Mutating a nanobody against the cyanophage Pam3 plug protein gp18

The target is the cyanophage baseplate Pam3 plug gp18 domain-containing protein.

Target sequence: MLQIPLKNLPSQEFQVVLDNQNCTIFVYWRFGLMFLDLTVGDNVVCRGAICRNGASITQFPSLYFRGSLHFWDTQGNQKSPQWDGLADRYVLLYLSEGEEVPLALQY

Starting nanobody, numbered sequentially along the chain: QVQLQESGGGLVQAGGSLRLSCAASGNVRSFFYMGWYRQAPGKEREFVAAIYSGGGTNYADSVKGRFTISRDNAKNTVYLQMNSLKPEDTAVYYCASGFNTYWGQGTQVTVSS

Modelled complex:
């Protein structure tokens, strides 16, 4: 399990290597919600995935992405992430393929 | 299974300090995220502080600058150093792990004026 550092920005795009997967992650605030786009290499895994507390952001299995991404509200209020708390309150987590998923992150 | 045991609570005068400890046992993978919460009589449980295995920390606004969370990975123990205590800090303090799946029994902190 790995924490992916974020900044308190309404929009940010960055590259990160997750278990030898060259990921491009774009997180953005629109319509009062956080959304996430994931690209692995040249392959788009998802666009406009809604970021909720706990649940896997990539709702369906993909041939191009192993593992899962989750947001967690560190204050325990089960709030969906907001851009002005991405650096401290709302954490983005990566779980490796085959890693035991904590119950709180399963739904 | 995860077991959490808080200690270090007690009675202290306003302006004083206490150090709480949370000893954890069982599945250590549940210790990636550990937090402190508190509950005063007649109030809802509220967030105090959290720490990640990588050392990142987050604090409630009401305790920033006064409380410090830390961990000793070798002992599977999380600490809450509480300085400049106020009567409004009086509560039962709970340790949580496994993304708030596992909770300790709590330790009472009483701050007298």
């Amino acid at each position: 399990m790995l924490q992916i550092p974020l900044k308190n920005l309404p929009s940010q795009e960055f590259q990160v290597v997750l278990d030898n997967q060259n990921c491009t992650i774009f997180v953005y605030w629109r319509f009062g919600l956080m959304f996430l786009d994931l690209t692995v290499g040249d392959n788009v895994v998802c666009r406009g995935a809604i970021c909720r507390n706990g649940a896997s952001i990539t709702q369906f299995p993909s041939l191009y992405f192993r593992g899962s991404l989750h947001f967690w509200d560190t204050q325990g209020n089960q709030k969906s992430p907001q851009w002005d708390g991405l650096a401290d309150r709302y954490v983005l987590l990566y779980l490796s393929e085959g890693e035991e998923v904590p119950l709180a992150l399963q739904y | 299974q995860v077991q959490l045991q808080e200690s270090g609570g007690g009675l202290v005068q306003a302006g004083g300090s206490l150090r709480l400890s949370c000893a954890a046992s069982g599945n250590v993978r549940s210790f990636f995220y550990m937090g402190w919460y508190r509950q005063a009589p007649g109030k809802e449980r509220e967030f105090v502080a959290a720490i990640y295995s990588g050392g990142g920390t987050n604090y409630a606004d009401s305790v920033k600058g006064r409380f410090t969370i830390s961990r000793d990975n070798a002992k599977n123990t999380v600490y809450l150093q509480m300085n400049s205590l106020k009567p409004e800090d009086t509560a039962v303090y709970y340790c949580a792990s496994g993304f708030n799946t596992y909770w300790g029994q709590g330790t009472q902190v009483t701050v007298s004026s």

All structures and binding effects described here come from computation rather than measurement.

The first variant is N58M, in the nanobody's CDR2, where Asn58 hydrogen-bonds to the target's Thr74. Predicted affinity falls. The variant has no reliable binding pose, but methionine cannot make the same bond, so the missing polar contact is a possible cause.

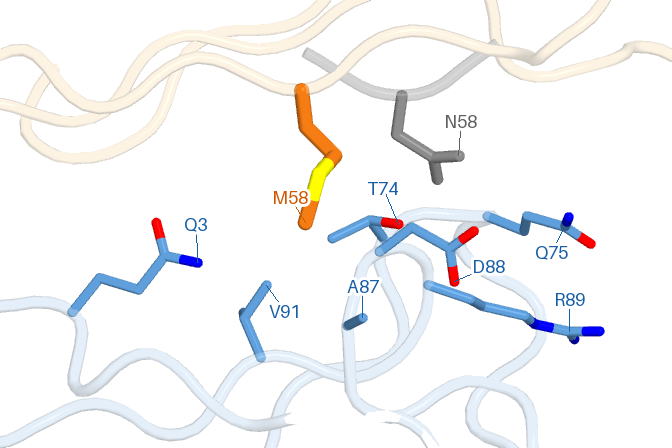
N58M near the target's Thr74 and Gln75, with the old side chain gray, the new one orange and target residues blue. Throughout, dashed lines are the polar contacts of just the one model drawn; the text counts only contacts that most of the models share.

F99D changes a CDR3 phenylalanine that lies against the target's Met1, Trp72, Leu93, Pro102 and Leu105. The result is a large predicted loss, with no dependable pose. A short, charged aspartate probably cannot cover this hydrophobic patch, and it is costly to pull away from water.

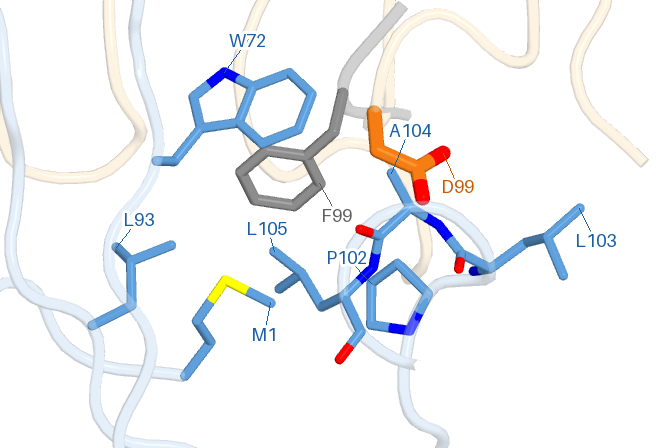
F99D laid onto the parent's pose, near the target's Met1, Trp72, Leu93 and Leu105.

In CDR1, Tyr33 rests on the target's Trp72 and Thr74 and hydrogen-bonds to the Thr74 backbone. Y33G is predicted to be deleterious. The pose becomes uncertain, plausibly because glycine offers neither the ring nor the hydroxyl.

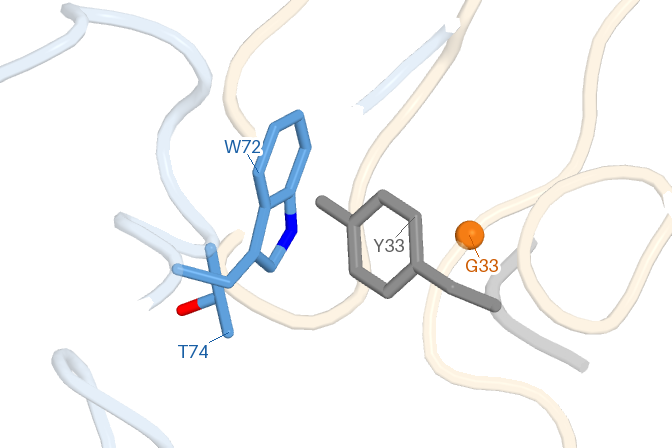
Y33G beside the target's Trp72 and Thr74.

The next variant combines F32W, F99I and N100Y. In the parent sequence, Phe32 of CDR1 touches the target's Met1 and Leu93, Phe99 covers the hydrophobic patch, and Asn100 of CDR3 just grazes the target's Trp72 and Gly76. Predicted affinity decreases, and no clear pose emerges. All the replacements can pack against nonpolar surfaces, so shape may matter too, though no single mutation can be blamed.

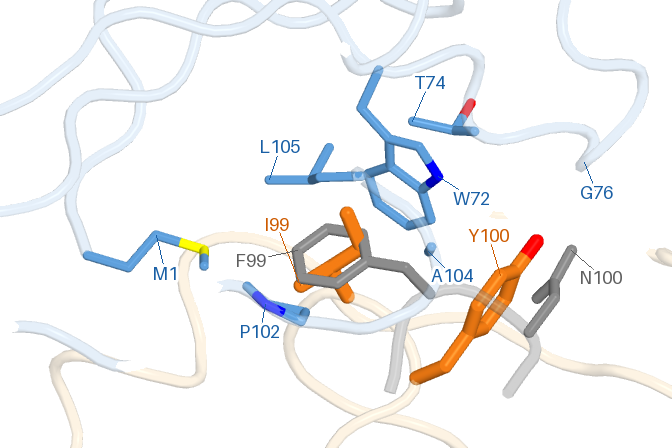
F99I and N100Y near the target's Met1, Trp72, Gly76 and Leu105.

N27D puts a negative charge in CDR1, at a residue with no lasting target contact. It is predicted to be neutral. Asp27 lies near the target's Glu100, also negative, but any repulsion seems too weak to matter. The parent sequence stays as it is.

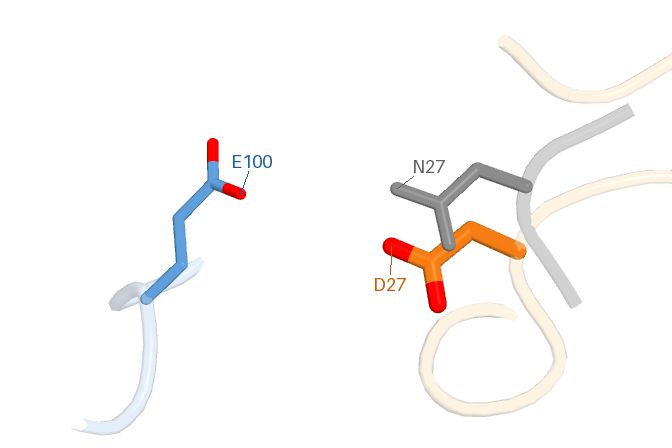
N27D and the target's Glu100.

F32P, Y52F and F99R come together. Phe32 and Phe99 share the target's Met1 and Leu93, while Tyr52 in CDR2 leans on its Thr74 and Val91. Predicted affinity falls sharply, and the binder cannot be placed with confidence. Arginine brings charge to the hydrophobic patch and proline could distort CDR1, but this variant cannot separate the effects.

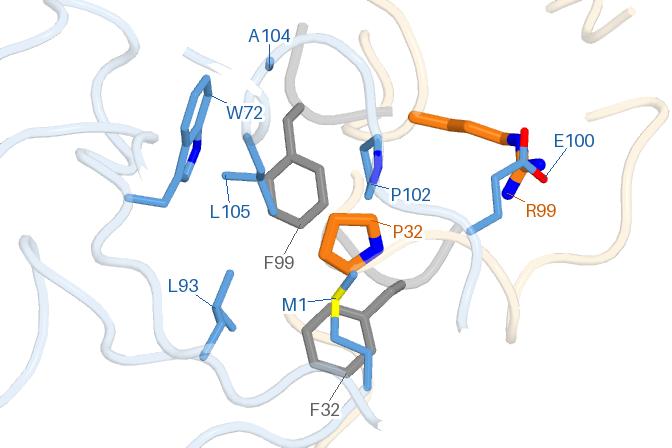
F99R and F32P laid onto the parent's pose, near the target's Met1, Trp72 and Leu93.

N100G removes the CDR3 side chain that brushes the target's Trp72 and Gly76. This brings a predicted loss and an unresolved pose. Such faint contacts hardly explain it; perhaps glycine loosens the loop that holds Phe99.

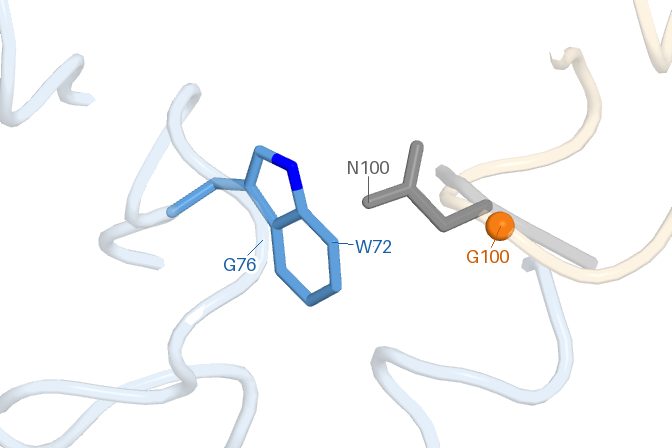
N100G beside the target's Trp72 and Gly76.

Y52F, now alone, removes the hydroxyl from the ring that meets the target's Thr74 and Val91. Predicted affinity increases. Phe52 keeps both contacts, so the tyrosine hydroxyl may have been partly buried without a good partner. This variant becomes the parent sequence, and it suggests that the other mutations drove the earlier triple variant's predicted loss.

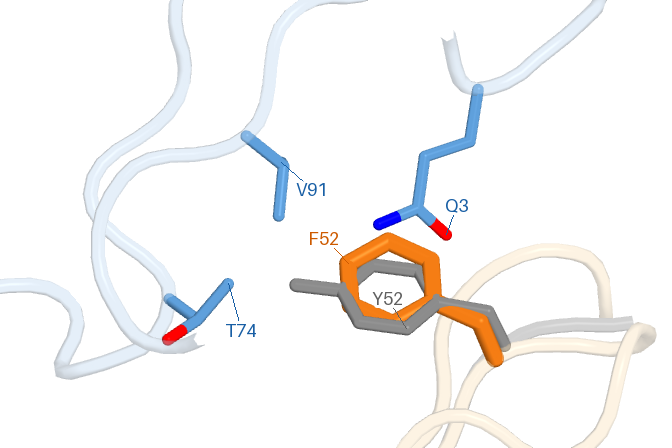
Y52F near the target's Gln3, Thr74 and Val91.

Next come F32V, Y33M and F99Y. In the new parent, Phe32 contacts the target's Met1 and Leu2, Tyr33 packs against Thr74 and bonds to its backbone, and Phe99 still covers the hydrophobic patch. The combination is predicted to be strongly deleterious, and its pose is unreliable. A smaller side chain at 32, a lost hydrogen bond at 33 and an added hydroxyl at 99 could each contribute.

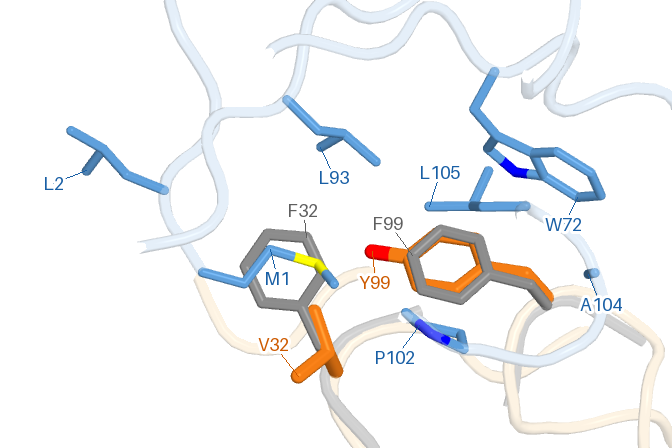
F99Y and F32V near the target's Met1, Leu2, Trp72 and Leu93.

Arg29 in CDR1 forms a salt bridge with the target's Glu99. With R29S, predicted affinity is essentially unchanged. Ser29 makes no persistent contact, so the bridge appears to be worth little, as is common for charge pairs exposed to water. Arg29 stays.

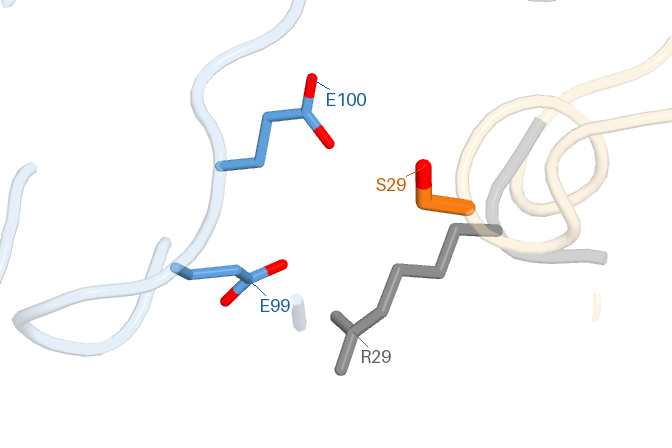
R29S near the target's Glu99 and Glu100.

F31T replaces a CDR1 ring that has no stable contact with the target. Predicted affinity holds level. Thr31 does not engage the target either, which likely explains the tolerance, and the mutation is not kept.

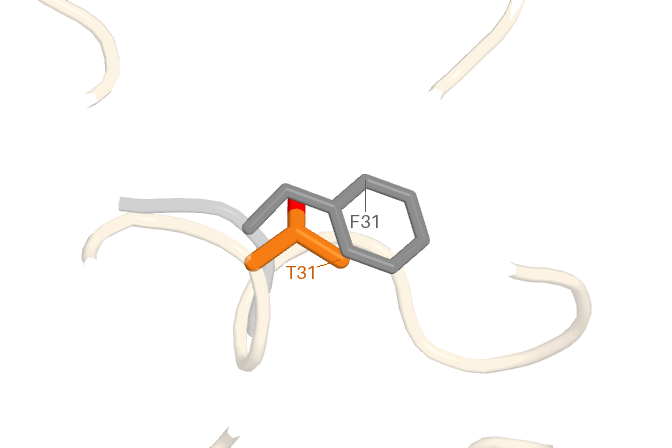
F31T, with no target residue close enough to draw.

M34F enlarges another CDR1 residue that makes no regular target contact. This is predicted to be neutral. Phe34 also stays off the interface, so the parent sequence keeps its methionine.

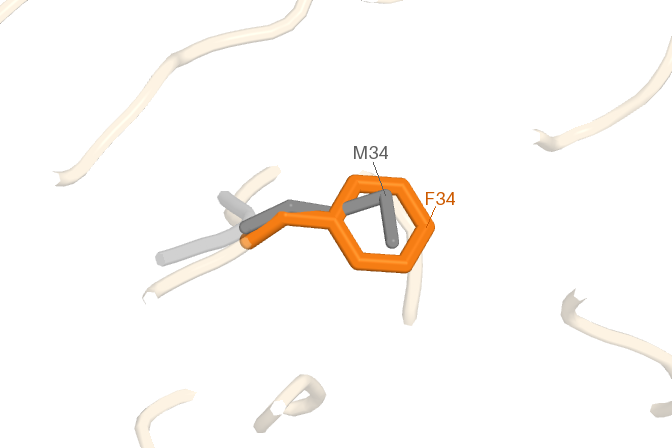
M34F, with no target residue in drawing range.

M34F is then combined with G56T in CDR2 and T101S in CDR3. None of the original residues consistently touches the target. The variant gives a predicted gain and becomes the parent sequence, with all three mutations. Thr56 packs against the target's Gln3 and hydrogen-bonds to it, while Phe34 and Ser101 remain out of contact. That makes G56T a plausible contributor, especially as M34F alone changed little, but its effect is not separated from that of T101S.

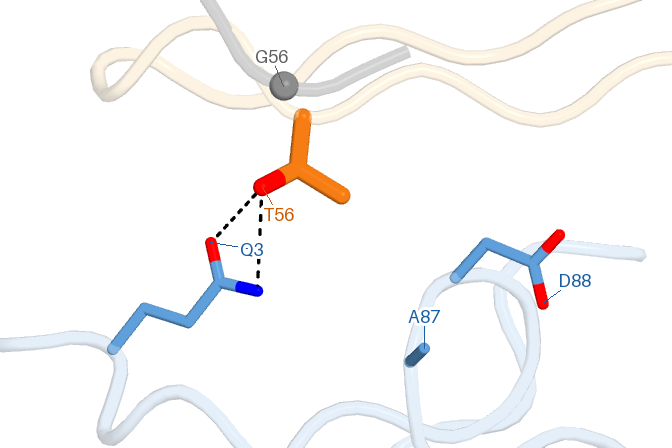
G56T near the target's Gln3, Ala87 and Asp88.

F52S swaps the ring on the target's Thr74 and Val91 for a small polar group. Predicted affinity stays about the same. Ser52 hydrogen-bonds to the target's Gln3, and the binder's Phe32 now reaches Gln3 too, while framework residue Phe47 loses touch with Thr74. The new contacts may offset the lost packing. The parent keeps Phe52.

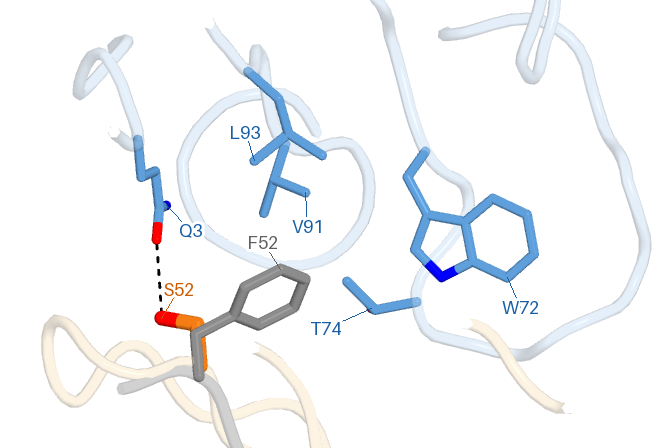
F52S near the target's Gln3, Thr74 and Val91.

F52L replaces the same ring, again starting from its contacts with Thr74 and Val91. Predicted affinity rises sharply, and this becomes the parent sequence. Leu52 keeps only the Val91 contact, but its neighbors adjust: the binder's Phe32 meets the target's Gln3, Ala50 meets Thr74, and Thr56 meets Asp88. Leucine may let the surfaces settle closer than a ring does, while keeping hydrophobic packing that serine lacks. The binder's Asn58 gives up its hydrogen bond to Thr74, so that particular bond is apparently dispensable here.

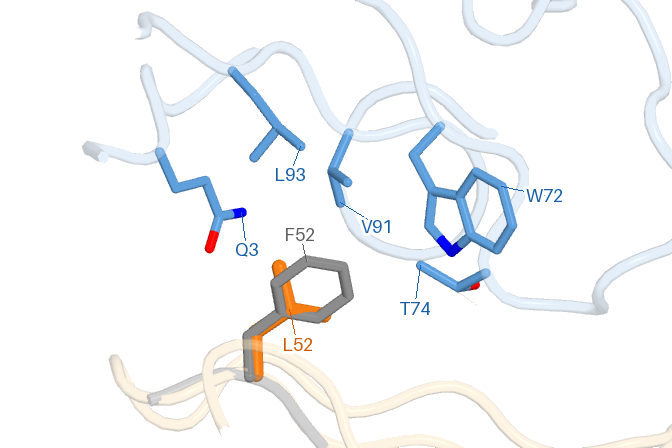
F52L near the target's Gln3, Thr74 and Val91.

S53E adds a charge in CDR2, where Ser53 has no sustained target contact. There is no clear change in predicted affinity. Glu53 finds no partner either, probably remaining in solvent, and is not carried forward.

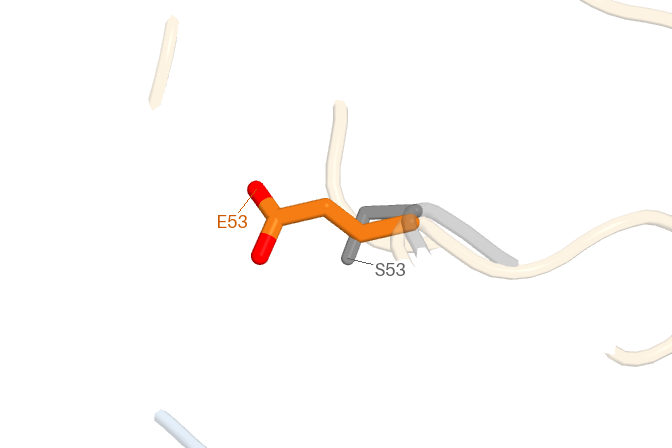
S53E, with no target residue near enough to show.

The best design is therefore the F52L variant, which differs from the start by M34F, Y52L, G56T and T101S. Its modelled interface is confident, and its predicted affinity is much higher than that of the starting nanobody.

Final sequence: QVQLQESGGGLVQAGGSLRLSCAASGNVRSFFYFGWYRQAPGKEREFVAAILSGGTTNYADSVKGRFTISRDNAKNTVYLQMNSLKPEDTAVYYCASGFNSYWGQGTQVTVSS

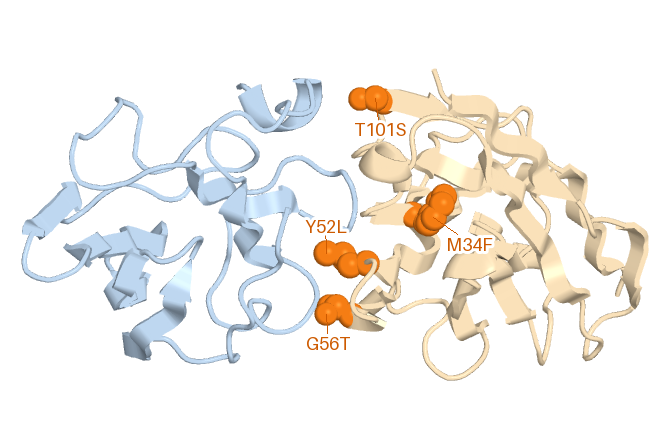
The final complex, with the target pale blue, the binder pale orange and side chains that differ from the start as orange spheres.

For this target, the predictions favor a binder that covers the hydrophobic patch of Met1, Trp72, Leu93, Pro102 and Leu105 with Phe99. Phe32 sits alongside, on the target's first residues and Leu93, though it was never mutated alone. The target's Thr74 and Gln75 take both packing and hydrogen bonds: the binder's Tyr33 bonds to the Thr74 backbone, framework Tyr37 bonds to the Gln75 backbone, and Phe47 and Ala50 add packing.

In CDR2, the predictions favor a medium-sized aliphatic residue at 52, with leucine against the target's Val91. Compact polar residues appear to suit the positions nearby, where Thr56 bonds to the target's Gln3, and Asn58 now bonds to Gln75 and rests on Asp88 and Arg89. The predictions argue against charge at binder position 99, glycine at 33 or 100, methionine at 58 and tyrosine at 52, while the single mutations tried at 27, 29, 31, 34 and 53 make little difference.